Minibinder designs against a fluke cystatin-B

A cysteine flanked by a proline and a histidine marks one loop of cystatin-B, a cysteine protease inhibitor from flukes of the family Fasciolidae. The site also takes in a valine-rich hairpin and the target's N-terminal segment. The binder has 91 residues. All structures here are computed, and every change in binding is a model's estimate, not a measurement.

Target sequence: MLCGGTTDTRTPDAGEKTKLEKVLREQLESHIGHTPQTVEVIEICTQVVAGTNYFAKVKIGDEDYIHARVFEAMPCHGGGVKVHSVQKNKTAADSLKYF

Starting binder: DEKPLEIYYFEEDGNIFIKVASKPFIVNGKKYYPVAIINIKKDKYGSLLDDEDGNIVSEEEIRKIKRLYKLFKKFKKKAKKEIKKELKKLQ

Backbone model:
Amino acid sequence: MLCGGTTDTRTPDAGEKTKLEKVLREQLESHIGHTPQTVEVIEICTQVVAGTNYFAKVKIGDEDYIHARVFEAMPCHGGGVKVHSVQKNKTAADSLKYF
Amino acid sequence: DEKPLEIYYFEEDGNIFIKVASKPFIVNGKKYYPVAIINIKKDKYGSLLDDEDGNIVSEEEIRKIKRLYKLFKKFKKKAKKEIKKELKKLQ
Repeated sequence: MLCGGTTDTRTPDAGEKTKLEKVLREQLESHIGHTPQTVEVIEICTQVVAGTNYFAKVKIGDEDYIHARVFEAMPCHGGGVKVHSVQKNKTAADSLKYF
Repeated sequence: DEKPLEIYYFEEDGNIFIKVASKPFIVNGKKYYPVAIINIKKDKYGSLLDDEDGNIVSEEEIRKIKRLYKLFKKFKKKAKKEIKKELKKLQ
């Protein structure tokens, strides 16, 4: 895989899950307009850019899913992690895609 | 003295990659983040610039901004040298 393409969908490892859920708990409300009932990252795919873009399937309540795009900068570029954008009104069955 | 490039190894889809980056370029008040990446096993190489939001800067934008094009060209040359050094360590 060359840079710029997205990977296959997979389960995040423990470190990825912790990192993503932390930033989503901190920042999702501003993107979805309410406080989520839960924040659980179910699956991800990634895109290698200068840092990394994560595309995450996130369960935010009973039968309530979103897809989130999270950008992590390289350490030499600041190392920050932020929620870039969200696609609302997803189901468990909706496939992750680049957005 | 030139500042050293940052070097990162990462795994993805059963492959091992070397990612090499420098500090961002600042051109006309905008930051551009350069990276070069090689897939060690497949000997595939690529380089790109992002903006601050992780969007890839188009080749069209790079070519339109002469200073950015020059900086990126210099980065690519330096990154290839650094990647060759890293690959030798693995032999």

Each design makes replacements in the template, meaning the best binder so far, and is compared with it.

The first design makes Y33Q and I37Q, both on one binder strand. Y33 rests against target H77, and I37 against target C3 and V48. Predicted affinity for this variant goes down sharply. The model finds no reliable placement for the binder, so new contacts cannot be read. Polar amides probably suit these surfaces poorly, though either replacement could be responsible.

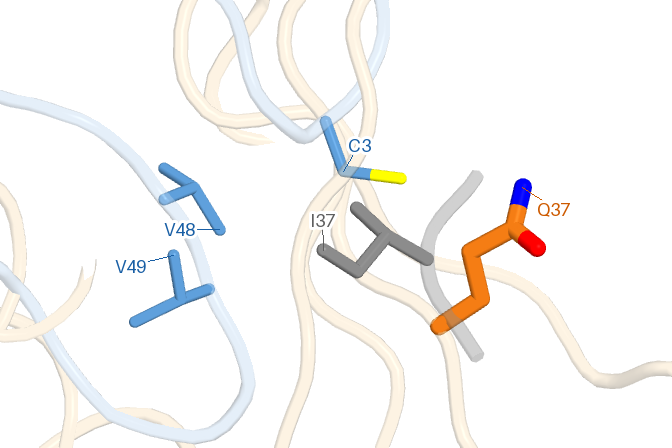
I37Q, overlaid on the template's pose near target C3, V48 and V49, with the old side chain gray, the new one orange and target residues blue. Here and below, any dashes link polar atoms that lie close in one sampled model; the description keeps to bonds found in a majority of the models.

P24K and E52K put lysines into binder loops, where P24 grazes target H77 and E52 grazes target F71 and K82. For the complex, the pair is predicted to be about affinity-neutral, and the template stays. K24 remains marginal, K52 brings a like charge near target K82, and binder I37 loses contact with target C3. Both positions seem too peripheral for lysine to matter much.

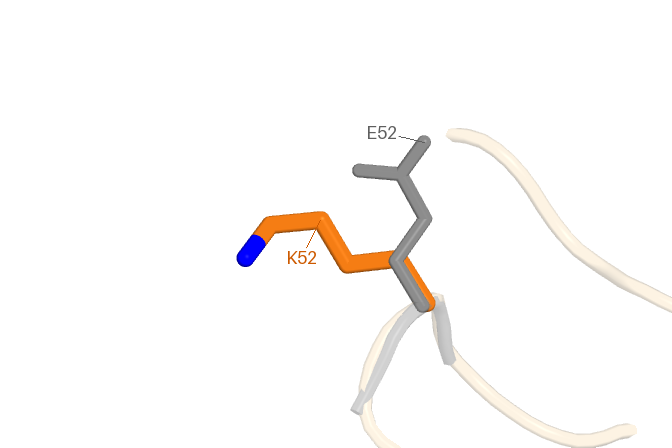
E52K, with no target residue close enough to draw.

Next come Y8E and G54P. The strand residue Y8 lies on target M74 and P75, while the loop residue G54 hydrogen-bonds through its backbone to target N53 and R69. The pair is expected to weaken the complex greatly, and no dependable pose emerges. Glutamate puts charge against a nonpolar patch, and proline restricts the backbone and removes its amide hydrogen. Either could explain the loss.

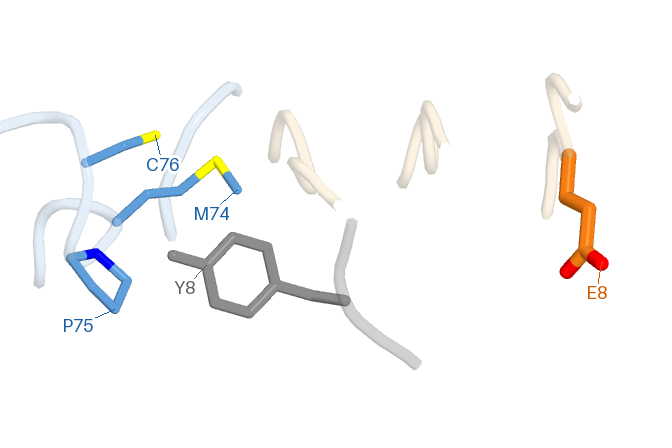
Y8E, overlaid on the template's pose beside target M74, P75 and C76.

F17Y and I37V alter two binder strands. F17 only brushes target M1, and I37 contacts target C3 and V48. Following these replacements, the modelled complex is much more stable, and this design becomes the template. Y17 now rests on target L2, and V37 keeps both of the isoleucine's partners. Binder E12 settles against target T46, though near the like-charged E16, and binder D13 reaches target R10. Binder F10 and A21 lose their contacts with target V48 and M74, and binder K19 loses its bond to target A50. The binder may seat better against the N-terminal segment, but the credit cannot be divided between the replacements.

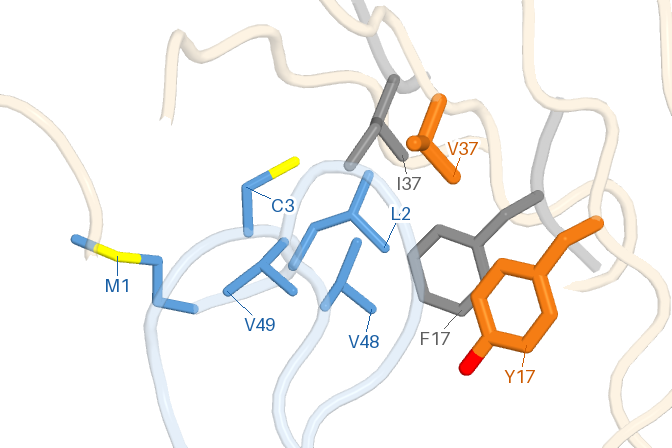
I37V and F17Y with target M1, L2, C3, V48 and V49.

E60S changes a binder helix residue that has no consistent contact with the target. Once it is made, the predicted interaction is preserved much as in the template, which is kept. Serine makes no lasting contact either, as suits a position outside the interface.

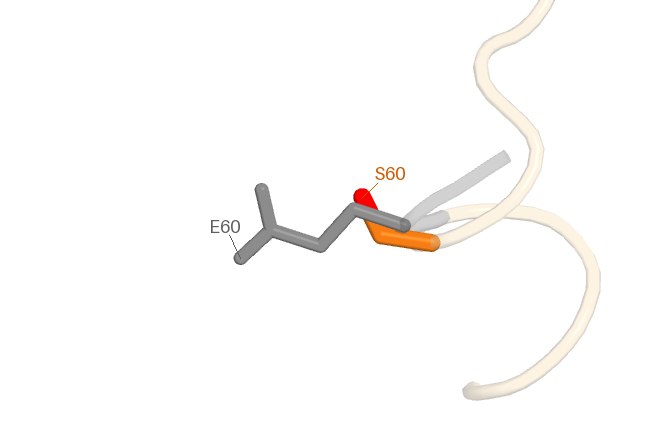
E60S, with no target residue within drawing range.

Y8I replaces a tyrosine that, in the current template, covers target M74, P75 and C76 and hydrogen-bonds to the C76 backbone. Predicted affinity for the Y8I variant falls steeply. Isoleucine reaches only M74. Binder E6 takes up contacts along this loop, including the backbone bond, while binder E12 leaves target T46. This single replacement suggests that hydrophobicity is not enough: the loop seems to need tyrosine's reach, broad ring and perhaps its hydroxyl.

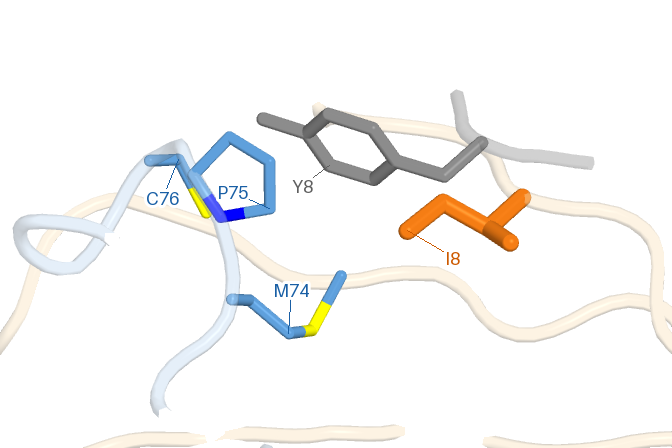
Y8I beside target M74, P75 and C76.

E52D shortens the binder glutamate that skims target F71 and K82. It is predicted to be an affinity-reducing change, and is dropped. Aspartate skims the same two residues, so the contacts do not explain the loss.

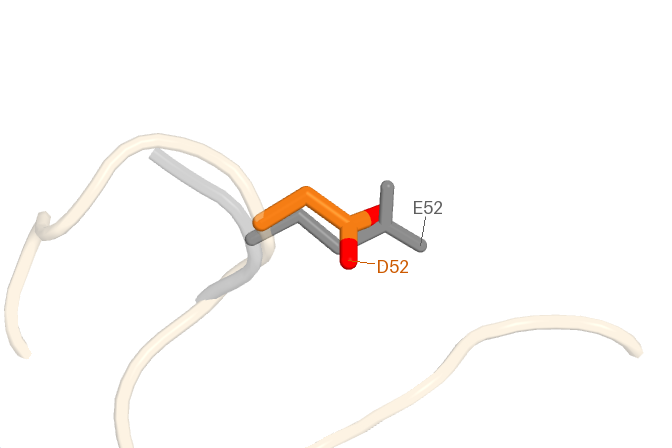
E52D, with no target residue near enough to show.

Y33Q is now paired with K44M. Y33 leans on target H77, and the strand residue K44 on target L2. Together they are expected to weaken the complex considerably. Q33 still meets H77, but M44 hardly reaches L2. Binder D13 and E12 lose their packing on target R10 and T46, while some starting contacts return, such as binder F10 on target V48. Both designs containing Y33Q fare badly, which casts suspicion on glutamine without isolating it.

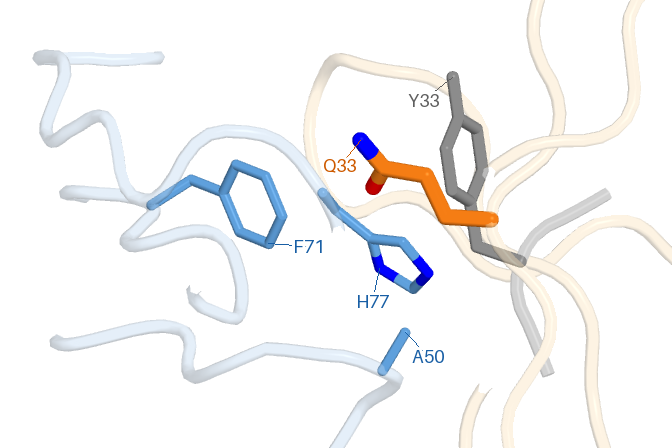
Y33Q with target A50, F71 and H77.

V37D puts an acid in place of the binder valine that sits on target C3 and V48. Following V37D, the complex is predicted to be far less stable, and the binder has no trustworthy pose. Burying a carboxylate against these nonpolar side chains is probably costly. With the earlier I37Q result, this points to a need for a hydrophobic residue here.

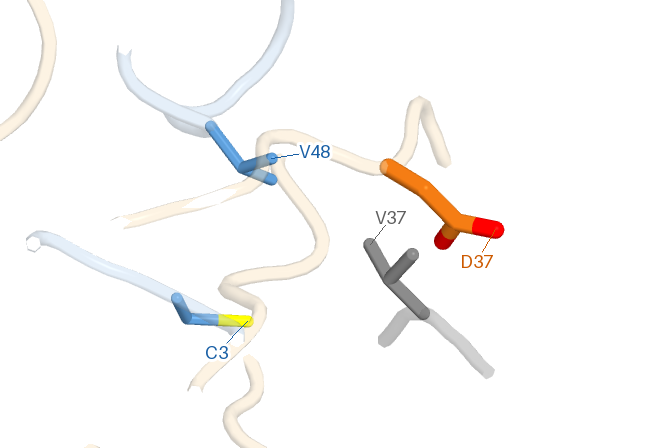
V37D, overlaid on the template's pose next to target C3 and V48.

Y8T and S22G shrink two binder side chains. Y8 spans target M74 to C76, and the loop residue S22 makes a backbone hydrogen bond to target H77. Once both are made, the predicted interaction is badly undermined. G22 keeps the bond, but T8 scarcely touches M74, and binder E12 again leaves target T46. Given the Y8I result, losing the tyrosine is the likelier cause, although glycine may contribute.

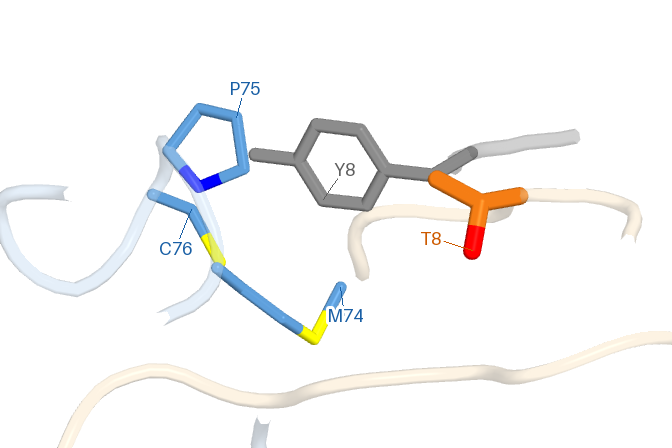
Y8T beside target M74, P75 and C76.

D50N swaps acid for amide at a binder strand position that lies against target V49 and A50 and hydrogen-bonds to the A50 backbone. Predicted affinity for the D50N variant goes up, and it becomes the template, carrying F17Y and I37V with it. Asparagine keeps the same contacts, while binder V35 gains target V49 and binder N55 gains a hydrogen bond to target H84. A neutral group of the same size is probably easier to bury at the nonpolar hairpin tip.

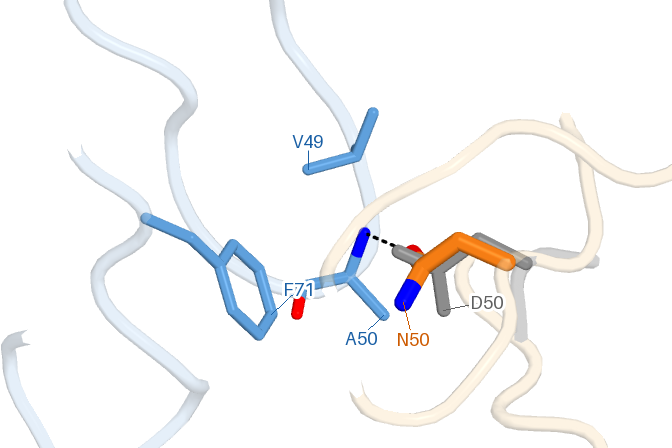
D50N with target V49, A50 and F71.

I38Y comes with N50D, which restores the aspartate. I38 only just reaches target L2, and N50 holds target V49 and A50. The combination is computed to be affinity-reducing, so N50 stays. Y38 finds no steady partner, and D50 keeps the local contacts. Binder Y8 loses its packing on target C76, and binder E12 its bond to target T46. The result agrees with a preference for asparagine, though I38Y may share the blame.

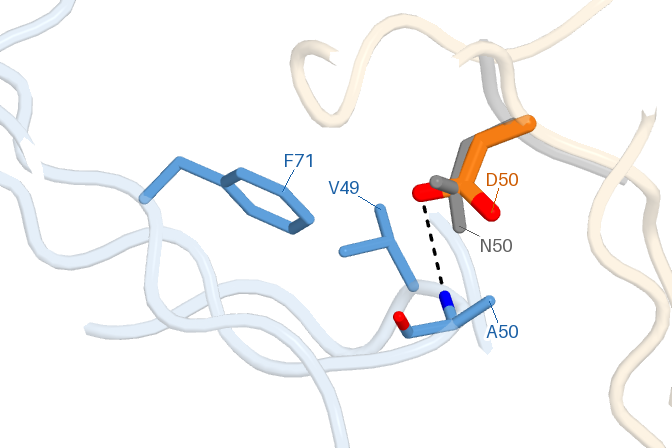
N50D with target V49, A50 and F71.

Y17R and Y33L remove two binder tyrosines, which rest on target L2 and H77 respectively. The pair is expected to leave the complex essentially unchanged, and is not adopted. R17 only skirts target M1 and L2, whereas L33 still lies against H77. Binder F10, P24 and V35 gain contacts with target V48, H77 and M74, while binder E12 and D13 let go of target R10. Gains may offset losses, but neither tyrosine appears indispensable.

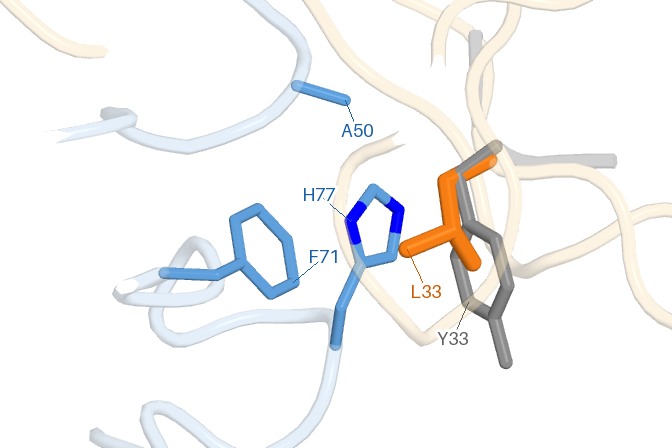
Y33L with target A50, F71 and H77.

In V35I and N55V, the strand residue V35 starts out against target V49 and A50, and the loop residue N55 hydrogen-bonded to target R69 and H84. Following these replacements, the modelled complex is much less stable, with no credible binding pose. Valine cannot make asparagine's side-chain hydrogen bonds, and isoleucine may crowd the hairpin. The two effects are not separated.

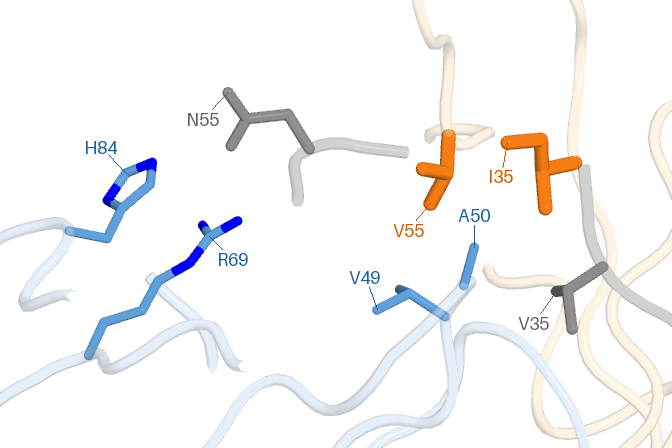
N55V and V35I, overlaid on the template's pose near target V49, A50, R69 and H84.

S22T adds a methyl group to the binder residue whose backbone bonds to target H77. With it, the predicted interaction is about as strong as in the template, which stands. Threonine keeps the bond, though binder V35 slips off target V49. A contact made through the backbone plausibly depends little on this side-chain difference.

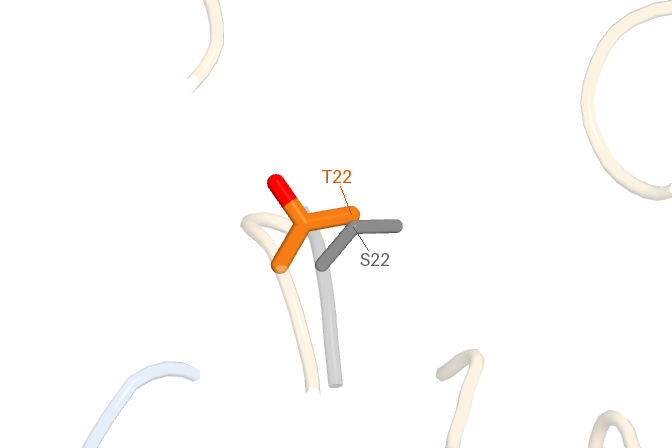
S22T, with no target residue close enough to appear.

E52K returns on its own, replacing the binder glutamate at the fringe of target F71 and K82. Predicted affinity stays about the same, and the template is retained. K52 again sits near the positive K82, at no evident cost. Since lysine is tolerated and aspartate was not, charge alone does not account for this position.

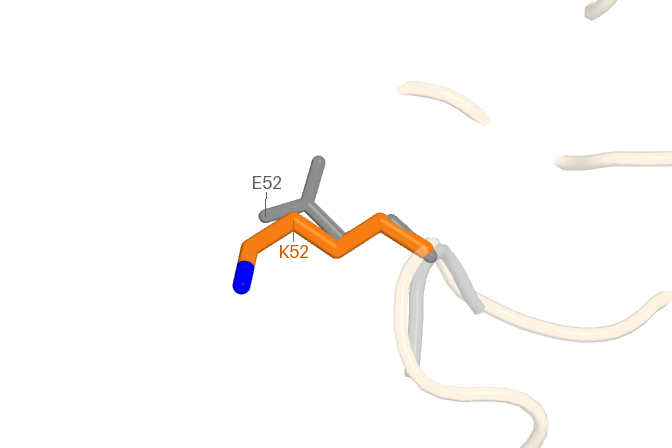
E52K, with no target residue in drawing range.

E6K and N50Y change two binder strand residues. E6 touches target C76, and N50 fits against target V49 and A50. The pair is predicted to reduce affinity severely, and the model cannot place the binder with confidence. Tyrosine may be too bulky for the space at the hairpin tip, but the charge reversal beside C76 could also matter.

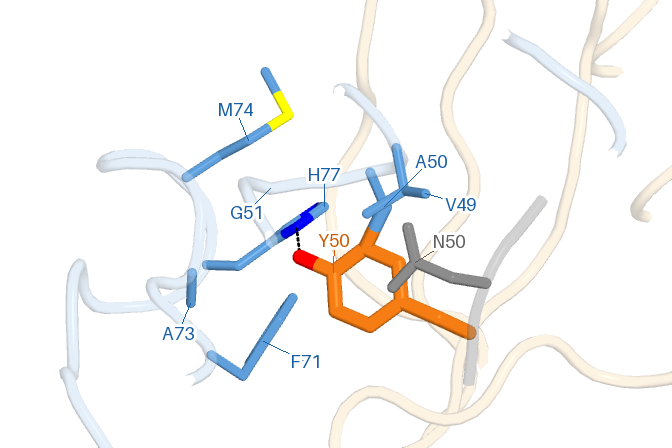
N50Y, overlaid on the template's pose among target V49, A50, G51, F71, M74 and H77.

The best design overall carries F17Y, I37V and D50N. Its interface is confidently modelled, and it is predicted to bind far better than the starting binder.

Final binder: DEKPLEIYYFEEDGNIYIKVASKPFIVNGKKYYPVAVINIKKDKYGSLLNDEDGNIVSEEEIRKIKRLYKLFKKFKKKAKKEIKKELKKLQ

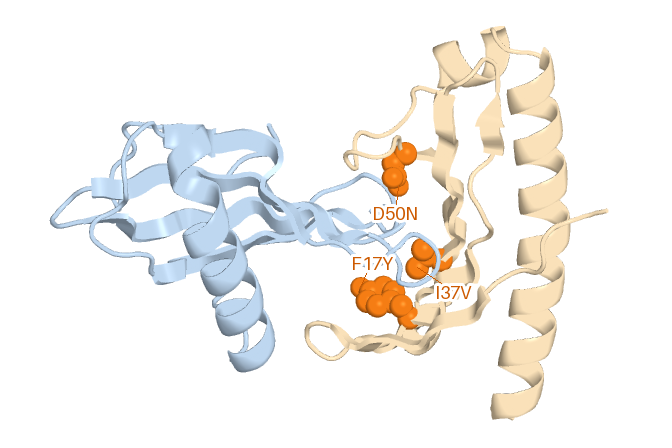
The whole final complex, with the target pale blue, the binder pale orange and side chains that differ from the start as orange spheres.

Against this target, the predictions favor tyrosine at binder position 8, spanning target M74, P75 and C76. They favor a compact hydrophobic residue at 37, against target L2, C3 and V48, with valine best when accompanied by Y17. At 50 they favor a small neutral amide that bonds to the backbone of target A50. Binder V35, L48 and I56 complete the nonpolar cover around target V49, while binder G54 and N55 supply hydrogen bonds to target N53, R69 and H84, and binder D53 pairs with target K82. Support for these surrounding residues comes only from paired replacements or modelled contacts. Binder position 33 appears to accept tyrosine or leucine against target H77, and positions 22, 24 and 60 allow some variation.

The clearest things to avoid, by these predictions, are a smaller nonaromatic residue at 8 and an acid at 37, followed by aspartate at 50 or 52. Glutamine at 33 or 37, proline at 54, valine at 55 and tyrosine at 50 are suspect, though each was tested only alongside another replacement.